The target is the UPF0102 protein OPIT5_02655 from unclassified Opitutaceae, or possibly one domain of it: MRLMKNASRRIDAPSSPARARGDIGEQAAADYLRAKGYRILARNWRNPADRREELDLICDDAGIIVFVEVKTRAATALVPGYHAVSRAKKLVLRRACRAWLHGCDPRPDHYRFDIVDVAMTRSNTVVDVFHYECIPLF

The starting binder is a 118-residue nanobody: EVQLQASGGGLVQPGGSLRLSCAASGIILDDYNVSWYRQAPGKQREVVATIFSSDFRRYQDSVEGRFTISRDMAKNTVYLQMNSLKPEDTAVYFCNAFHSRYDDIDYWGQGTQVTVSS

Co-folded model of the target and the binder:
Amino acid sequence: MRLMKNASRRIDAPSSPARARGDIGEQAAADYLRAKGYRILARNWRNPADRREELDLICDDAGIIVFVEVKTRAATALVPGYHAVSRAKKLVLRRACRAWLHGCDPRPDHYRFDIVDVAMTRSNTVVDVFHYECIPLF
Amino acid sequence: EVQLQASGGGLVQPGGSLRLSCAASGIILDDYNVSWYRQAPGKQREVVATIFSSDFRRYQDSVEGRFTISRDMAKNTVYLQMNSLKPEDTAVYFCNAFHSRYDDIDYWGQGTQVTVSS
């Protein structure tokens, strides 16, 4: 019966204010990247072998695989989003990227890591989106 | 109006082969990422193989080298060729289509049962 209506959203209903804010930020990042001509390959991918290894967005930019970490910040925050990714987080991200790439056939020739910083008001209104390309990860 | 029809499941002995088909109507799969998911009893649904709108494919580690995903644009159909089947491959298989550029709506087909028994 429900199979006659094949469409579904991938985003779950938020369970907390912090999760709702993150979901809004991720959607804004995805919309921004689509508007730049990126193809979204995966959202919220998690390595089945180690569930700590997760990637917010995986995109294709004209044949280049782009791994994207999405950061949400208050519109008044002084620190740019890419500074908020800790060394420990970068280690986990690197492993996640390698795990995702390992499953690809053929193996992608080119890939990079980007950060998308979404500035939001207290009421979860998106004010601006900043895209930082080619952040060192490897 | 969009429909994905998954078919080709069945009962097979270990080491056997099956080919699953995901035929689409109401959309043209050329610009879609098409995935096969599976769900075993008591397990979460997991992605098994994906063919992207670009030229590459991705496989879960447990099926790499045994399963091949392919697209036939003339028939608007995606296939999953499943070789060297193991009891661990027993699950309901679902196909999914996700447009890479325009919207974030997933389309899902009905499940097709694959059973691998000794």

The site spans a target strand (Arg39 to Arg43), the helices bearing Gln27 and Trp100, and nearby loops. The binder's CDR1 meets the strand, CDR2 covers target Leu41 and the Trp100 region, and CDR3 reaches from the strand to the arginine-rich N-terminal loop. Numbering is sequential along each chain and follows no antibody scheme.

All structures and binding outcomes here are a model's predictions about the interface, not measurements. Each trial alters the parent, meaning the best design so far, and is compared with it.

Problem 1. What follows from Arg57→Ile + Arg101→Ile, in CDR2 and CDR3?

Solution. The pair is predicted to impair binding severely. In the parent, Arg57 forms a salt bridge and a backbone hydrogen bond with target Asp105, while Arg101 lies against the like-charged target Arg39. Isoleucine cannot make the salt bridge, but the variant has no reliable pose and neither change can be blamed alone.

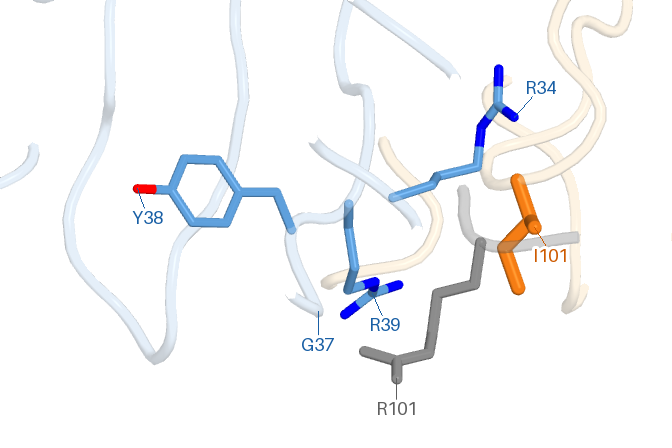
Arg101→Ile near target Arg34, Tyr38 and Arg39, with the old side chain gray, the new one orange and target residues blue. Each close-up shows one of several predicted models, with close polar atoms joined by dashes; only those that persist from model to model count as bonds in the text.

Problem 2. How does Arg57→Ala + Asp106→Gly, in CDR2 and CDR3, fare?

Solution. It is expected to hurt badly. The changes remove two salt bridges, from Arg57 to target Asp105 and from Asp106 to target Arg10. Losing both charge pairs may explain why the model finds no convincing placement.

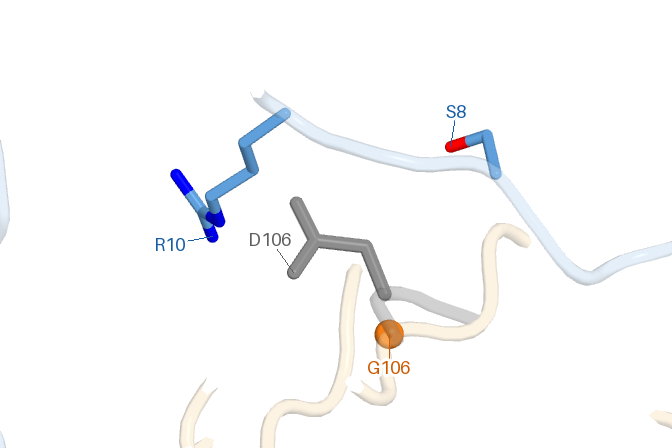
Asp106→Gly beside target Ser8 and Arg10.

Problem 3. What does Asn96→Trp + Phe98→Val + Ser100→Tyr do in CDR3?

Solution. The trio is predicted to impair binding greatly. Asn96 has no steady target contact, Phe98 rests on target Ile40, and Ser100 hydrogen-bonds to target Arg39 and the Ile40 backbone. Tyrosine might crowd the strand and valine might fall short of it, but no dependable pose emerges to check either idea.

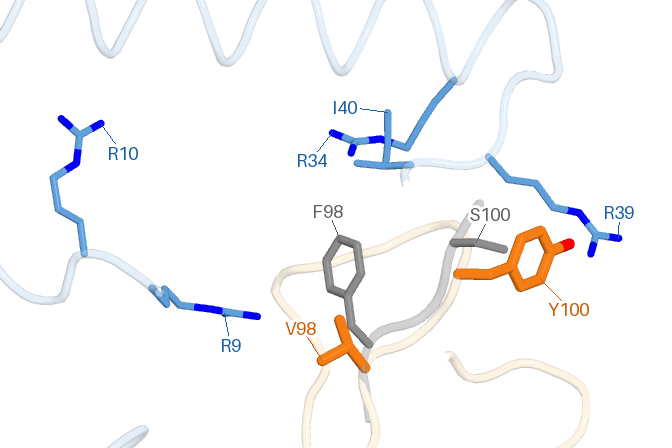
Ser100→Tyr + Phe98→Val with target Arg34, Arg39 and Ile40.

Problem 4. What is the effect of Ser53→Thr in CDR2?

Solution. This change is expected to hurt a great deal, and leaves the pose uncertain. Ser53 hydrogen-bonds to target Arg39. Threonine keeps the hydroxyl and adds only a methyl group, so space may be tight, though the contacts do not explain so large an effect.

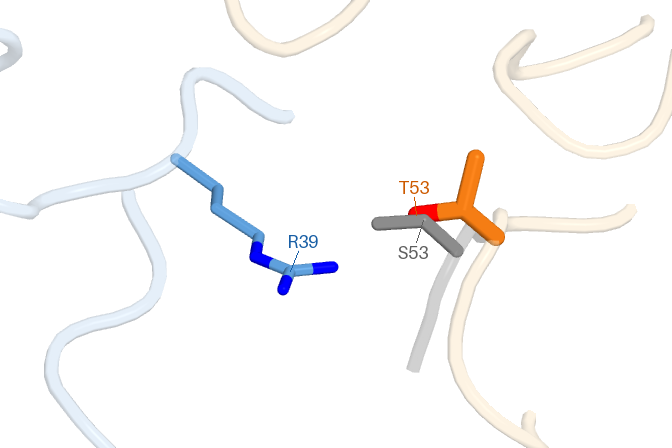
Ser53→Thr next to target Arg39.

Problem 5. How does Tyr59→Asp + Asp104→Asn + Ile105→Phe, across CDR2 and CDR3, compare with the parent?

Solution. The model predicts severely impaired binding and gives no trustworthy pose. Tyr59 leans on target Asp105, where an aspartate could be repelled. Asp104 forms salt bridges with target Arg9 and Arg43, which neutral asparagine cannot, and Ile105 touches target Ala7. Any of the three changes could contribute.

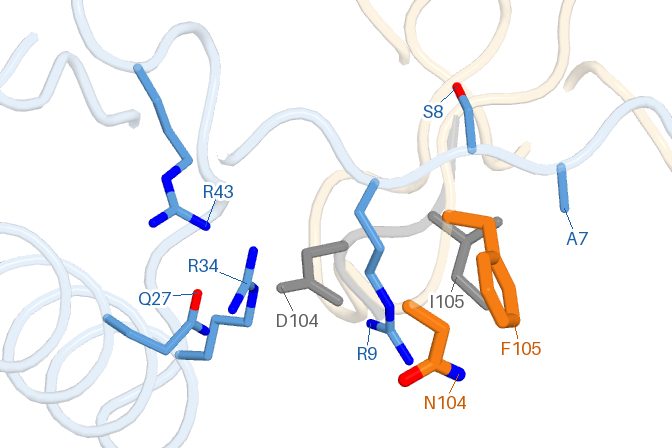
Asp104→Asn + Ile105→Phe with target Ala7, Arg9, Gln27 and Arg43.

Problem 6. What comes of Asn33→Asp + Phe98→Glu + Asp106→Ser, in CDR1 and CDR3?

Solution. Together they are expected to hurt heavily. Asn33 hydrogen-bonds to the backbone of target Ile40, and Phe98 covers its side chain. Carboxylates probably suit neither role, and serine gives up the salt bridge to target Arg10. With no settled pose, these remain guesses.

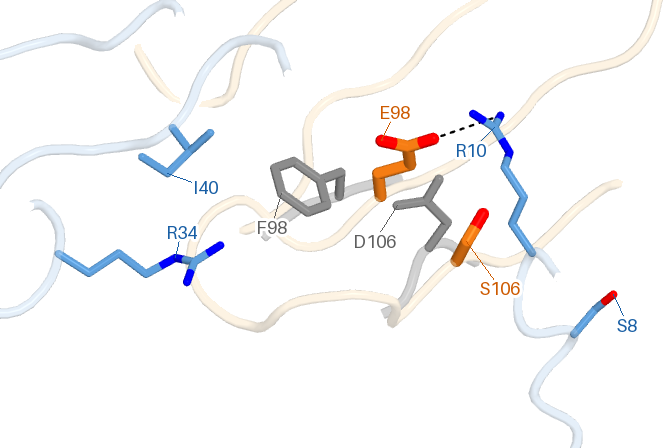
Asp106→Ser + Phe98→Glu with target Arg10 and Ile40.

Problem 7. What happens with Tyr59→Glu in CDR2?

Solution. Binding is predicted to be greatly impaired, and the binder cannot be placed with confidence. Tyr59 makes a backbone hydrogen bond to target Gly103 and lies against target Asp105. Glutamate removes the ring and brings negative charge toward that aspartate, a plausible liability shared with the aspartate tried here earlier.

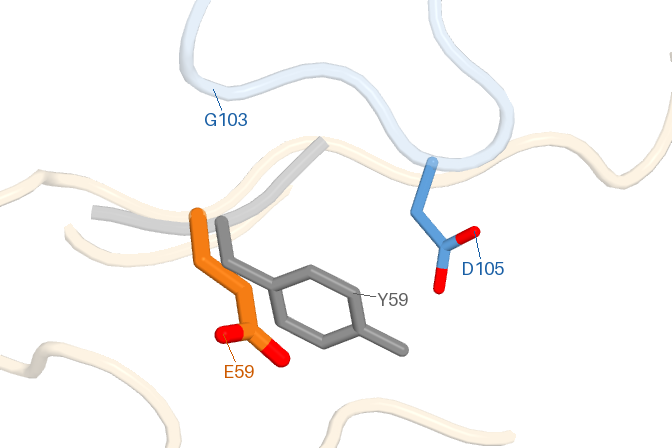
Tyr59→Glu near target Gly103 and Asp105.

Problem 8. Does Phe98→Met in CDR3 help or hurt?

Solution. It is expected to hurt. Phenylalanine sits against target Ile40, whereas methionine only grazes Ile40 and Leu41. Binder Phe56 trades target Trp100 for Pro108, and binder Asp104 loses its hydrogen bond to target Gln27. A new contact from binder Ile105 to target Arg9 apparently does not make up for the looser fit.

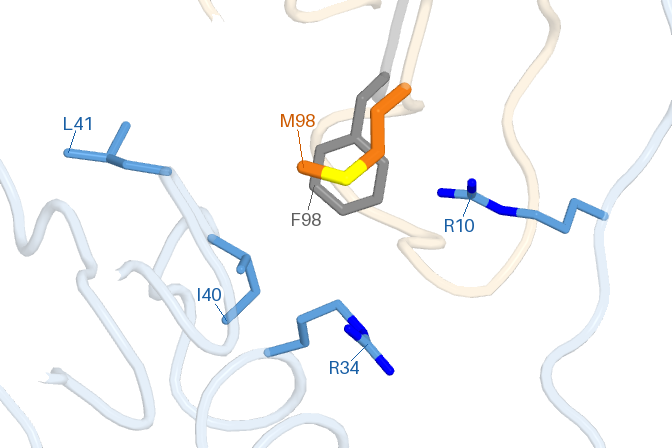
Phe98→Met with target Ile40 and Leu41.

Problem 9. What does Arg101→Glu do in CDR3?

Solution. The change is predicted to impair binding sharply. Arg101 is close to target Arg39, so reversing its charge might seem to turn repulsion into attraction. Yet no credible pose results. The contacts do not explain this, and a nearby opposite charge is no guarantee of a useful salt bridge.

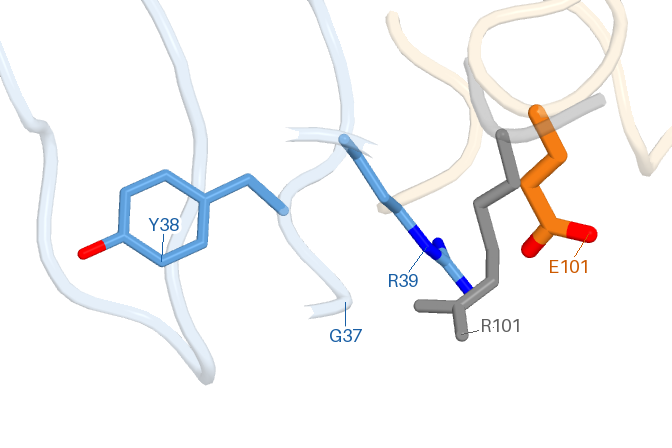
Arg101→Glu near target Tyr38 and Arg39.

Problem 10. How does Arg58→Val + Arg101→Glu + Asp106→Ser, in CDR2 and CDR3, turn out?

Solution. It is expected to hurt severely, with no reliable pose. Arg58 stretches across target Trp45, Trp100, Gly103 and Cys104 and hydrogen-bonds to the Ala99 and Trp100 backbone, a span valine could hardly cover. The salt bridge to target Arg10 also goes. Since Arg101→Glu is predicted to be damaging alone, this trial says little about the other two changes.

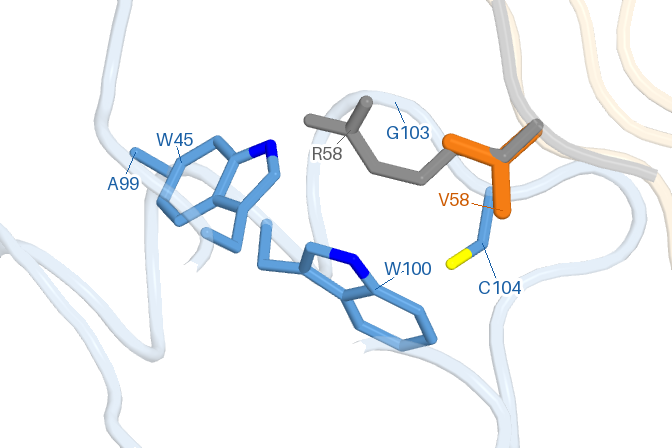
Arg58→Val with target Trp45, Ala99, Trp100, Gly103 and Cys104.

Problem 11. What is the result of Arg101→Gly + Asp103→Tyr in CDR3?

Solution. The pair is predicted to improve binding greatly and becomes the parent. Asp103 only brushes target Arg34. Tyr103 nestles against target Glu26, Gln27, Ala30, Arg43 and Leu57, hydrogen-bonding to Glu26 and Asn44 and, through its backbone, to Arg43. A ring tipped with a hydroxyl suits such a partly greasy, partly polar pocket.

Gly101 removes the like charge near target Arg39 and makes a backbone hydrogen bond to target Arg34, which binder Tyr102 now also contacts. Binder Asp104 loses its bond to target Gln27. Glycine may let the loop seat the tyrosine, but neither change is tested alone.

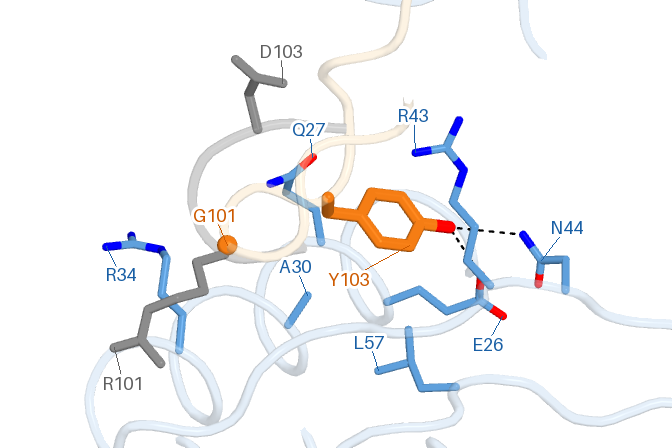
Asp103→Tyr + Arg101→Gly with target Glu26, Gln27, Ala30, Arg34, Arg43, Asn44 and Leu57.

Problem 12. What does Arg58→Tyr in CDR2 do to this parent?

Solution. It is predicted to impair binding. Arg58 lies across target Trp45, Trp100, Gly103 and Cys104 and hydrogen-bonds to the Trp100 backbone. The variant adopts a different pose, with Tyr58 against target Tyr32, which suggests that the ring does not take over arginine's role in these surroundings.

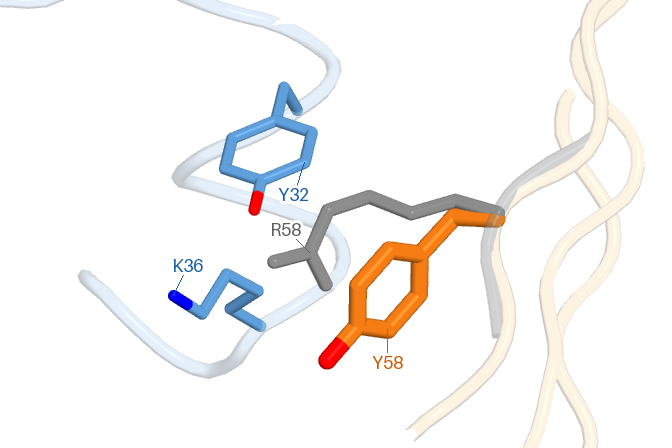
Arg58→Tyr with target Tyr32 and Lys36.

Problem 13. How does Asn33→Ile in CDR1 fare?

Solution. The change is expected to hurt badly. Isoleucine touches target Arg39 and Leu41 but cannot make asparagine's hydrogen bond to the Ile40 backbone. CDR3 also loosens: Tyr102 leaves target Arg34, and Tyr103 loses its packing with target Glu26 and its backbone bond to Arg43. Binder Gln44 gains a hydrogen bond to target Arg51, but the one at the strand seems to matter more.

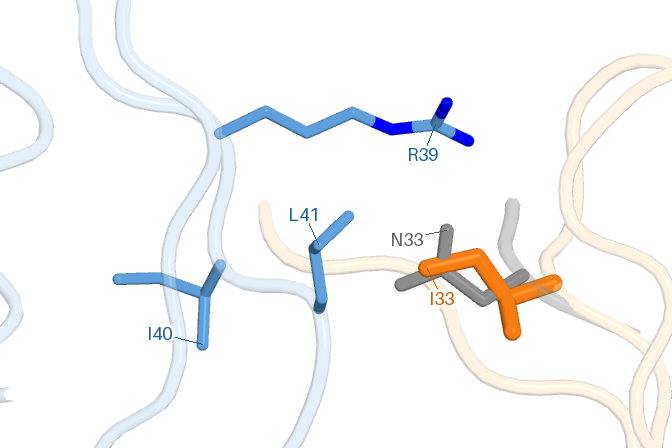
Asn33→Ile beside target Arg39, Ile40 and Leu41.

Problem 14. What follows from Tyr107→Asp at the end of CDR3?

Solution. Binding is predicted to be strongly impaired. Tyr107 rests on target Asn6 and Ala7, while aspartate finds no lasting partner. The pose shifts, binder Gly101 loses its bond to target Arg34, and binder Tyr103 loses packing with target Glu26 and Gln27. The ring may therefore help steady the whole loop.

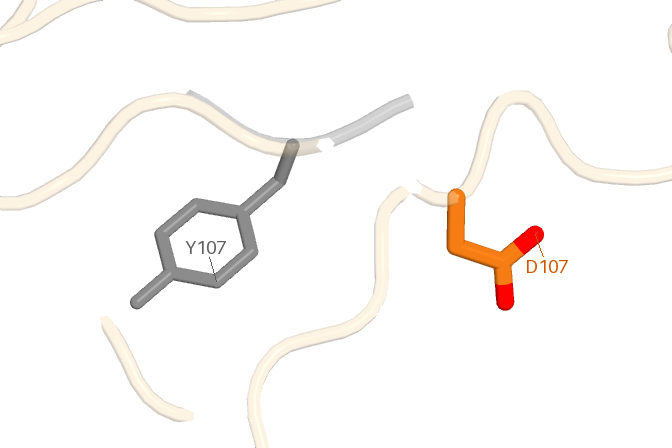
Tyr107→Asp, with the parent overlaid on the variant's pose and no target residue drawn.

Problem 15. What does Ser54→Ile + Phe56→Leu + Phe98→Leu, in CDR2 and CDR3, do?

Solution. The trio is expected to help, and it is carried forward as the parent. Ser54 scarcely reaches target Asp60, whereas Ile54 lies against both Asp60 and Leu41. Leu56 keeps target Cys104 and exchanges Ile65 and Trp100 for Pro106 and Pro108. Leu98 only skims target Leu41 and Arg43, where phenylalanine covered Ile40 and Arg43, but binder Tyr103 picks up Ile40. Better nonpolar packing by CDR2 is a plausible cause, though no change is isolated.

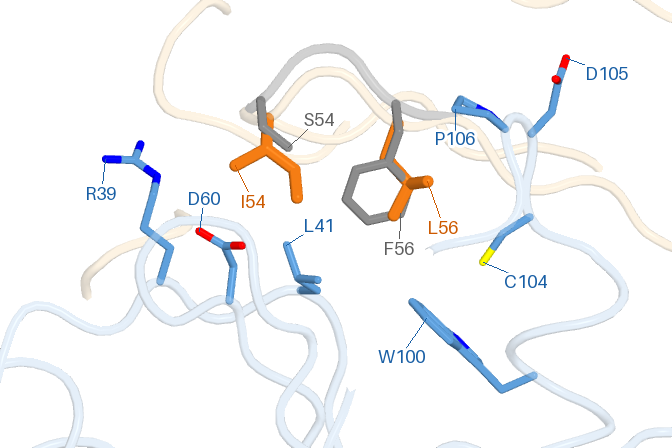
Phe56→Leu + Ser54→Ile with target Leu41, Asp60, Trp100, Cys104 and Pro106.

Problem 16. What is the effect of Ser53→Trp + Tyr102→Gln, in CDR2 and CDR3?

Solution. The pair is predicted to impair binding greatly. Trp53 lies against target Arg39, which serine now hardly touches, while Gln102 loses most of tyrosine's contact with target Arg34. Binder Leu56 leaves target Pro108, and binder Tyr103 loses both its packing and its hydrogen bond with target Glu26. Extra bulk at 53 would fit the earlier threonine result, but the loss of the ring at 102 could equally be responsible.

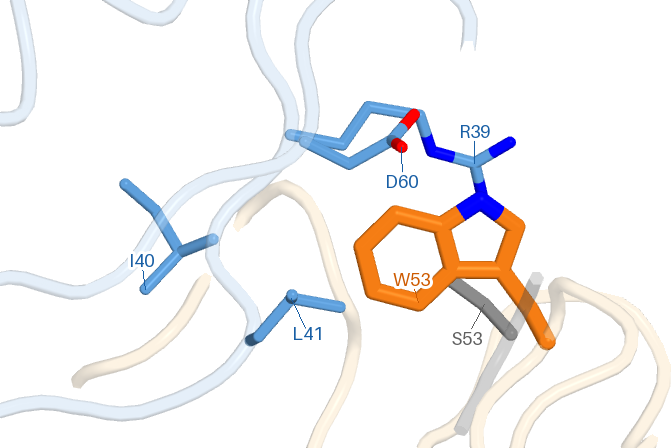
Ser53→Trp with target Arg39, Ile40, Leu41 and Asp60.

Problem 17. Does Phe52→Met in CDR2 help or hurt?

Solution. It is expected to hurt severely. Both side chains contact target Leu41 and Trp100, so the visible losses lie elsewhere: the hydrogen bonds from binder Arg58 to the target Ala99 backbone and from binder Tyr103 to target Glu26, and the contact of binder Tyr102 with target Arg34. A rigid ring may position the binder in a way that flexible methionine cannot.

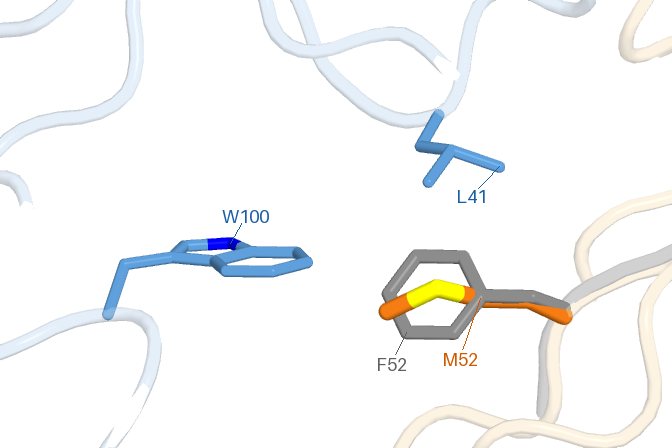
Phe52→Met with target Leu41 and Trp100.

Problem 18. What does Arg58→Tyr in CDR2 do to the current parent?

Solution. Here it is predicted to improve binding, and it is kept. Tyr58 stays against target Trp45, Trp100 and Gly103, giving up arginine's backbone hydrogen bonds and its contact with Cys104. The framework joins in, with Gln44 and Arg45 meeting target Arg51 and Glu46 meeting target Pro48. Binder Tyr59 loses target Asp105, and binder Tyr103 loses target Ile40.

The same change is expected to hurt in trial 12, and the two parents differ only at 54, 56 and 98. Those substitutions may allow the ring to settle beside the two tryptophans.

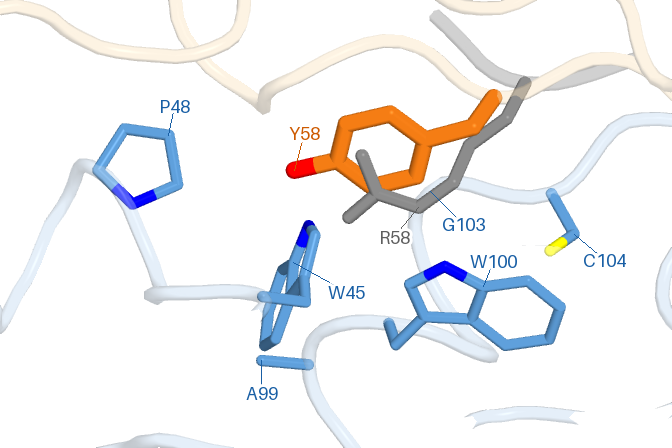
Arg58→Tyr with target Trp45, Pro48, Trp100, Gly103 and Cys104.

The best design overall carries Ser54→Ile + Phe56→Leu + Arg58→Tyr + Phe98→Leu + Arg101→Gly + Asp103→Tyr. Its interface is modelled with confidence, and it is predicted to bind far better than the start: EVQLQASGGGLVQPGGSLRLSCAASGIILDDYNVSWYRQAPGKQREVVATIFSIDLRYYQDSVEGRFTISRDMAKNTVYLQMNSLKPEDTAVYFCNALHSGYYDIDYWGQGTQVTVSS

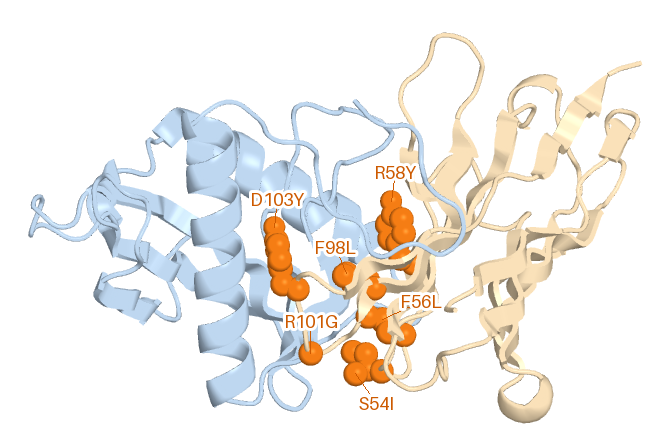
The whole final complex, with the target pale blue, the binder pale orange and side chains that differ from the start as orange spheres.

The predictions favor a binder that holds three parts of this target. Along the Arg39 to Leu41 strand, they favor polar partners: binder Asp31 for a salt bridge, and Asn33 and Ser100 for hydrogen bonds. In the pocket lined by target Glu26, Gln27, Ala30, Arg43 and Leu57, they favor tyrosine at binder 103, accompanied by glycine at 101, with Tyr102 on target Arg34, Leu98 by Arg43 and Tyr107 toward the N-terminal loop. Over target Leu41, Trp45, Trp100 and the nearby prolines, they favor nonpolar surface: an aromatic ring at binder 52, aliphatic chains at 54 and 56, and tyrosine at 58 once the changes at 54, 56 and 98 are present. Backbone hydrogen bonds from binder 57 and 59 to target Asp105 and Gly103 line that edge.

The predictions disfavor acidic side chains at binder 59, 101 and 107, methionine in place of phenylalanine at 52 or 98, isoleucine at 33, and probably anything larger than serine at 53. Although the site is rich in arginine, the modelled gains come with better packing and hydrogen bonding, and none comes from adding negative charge.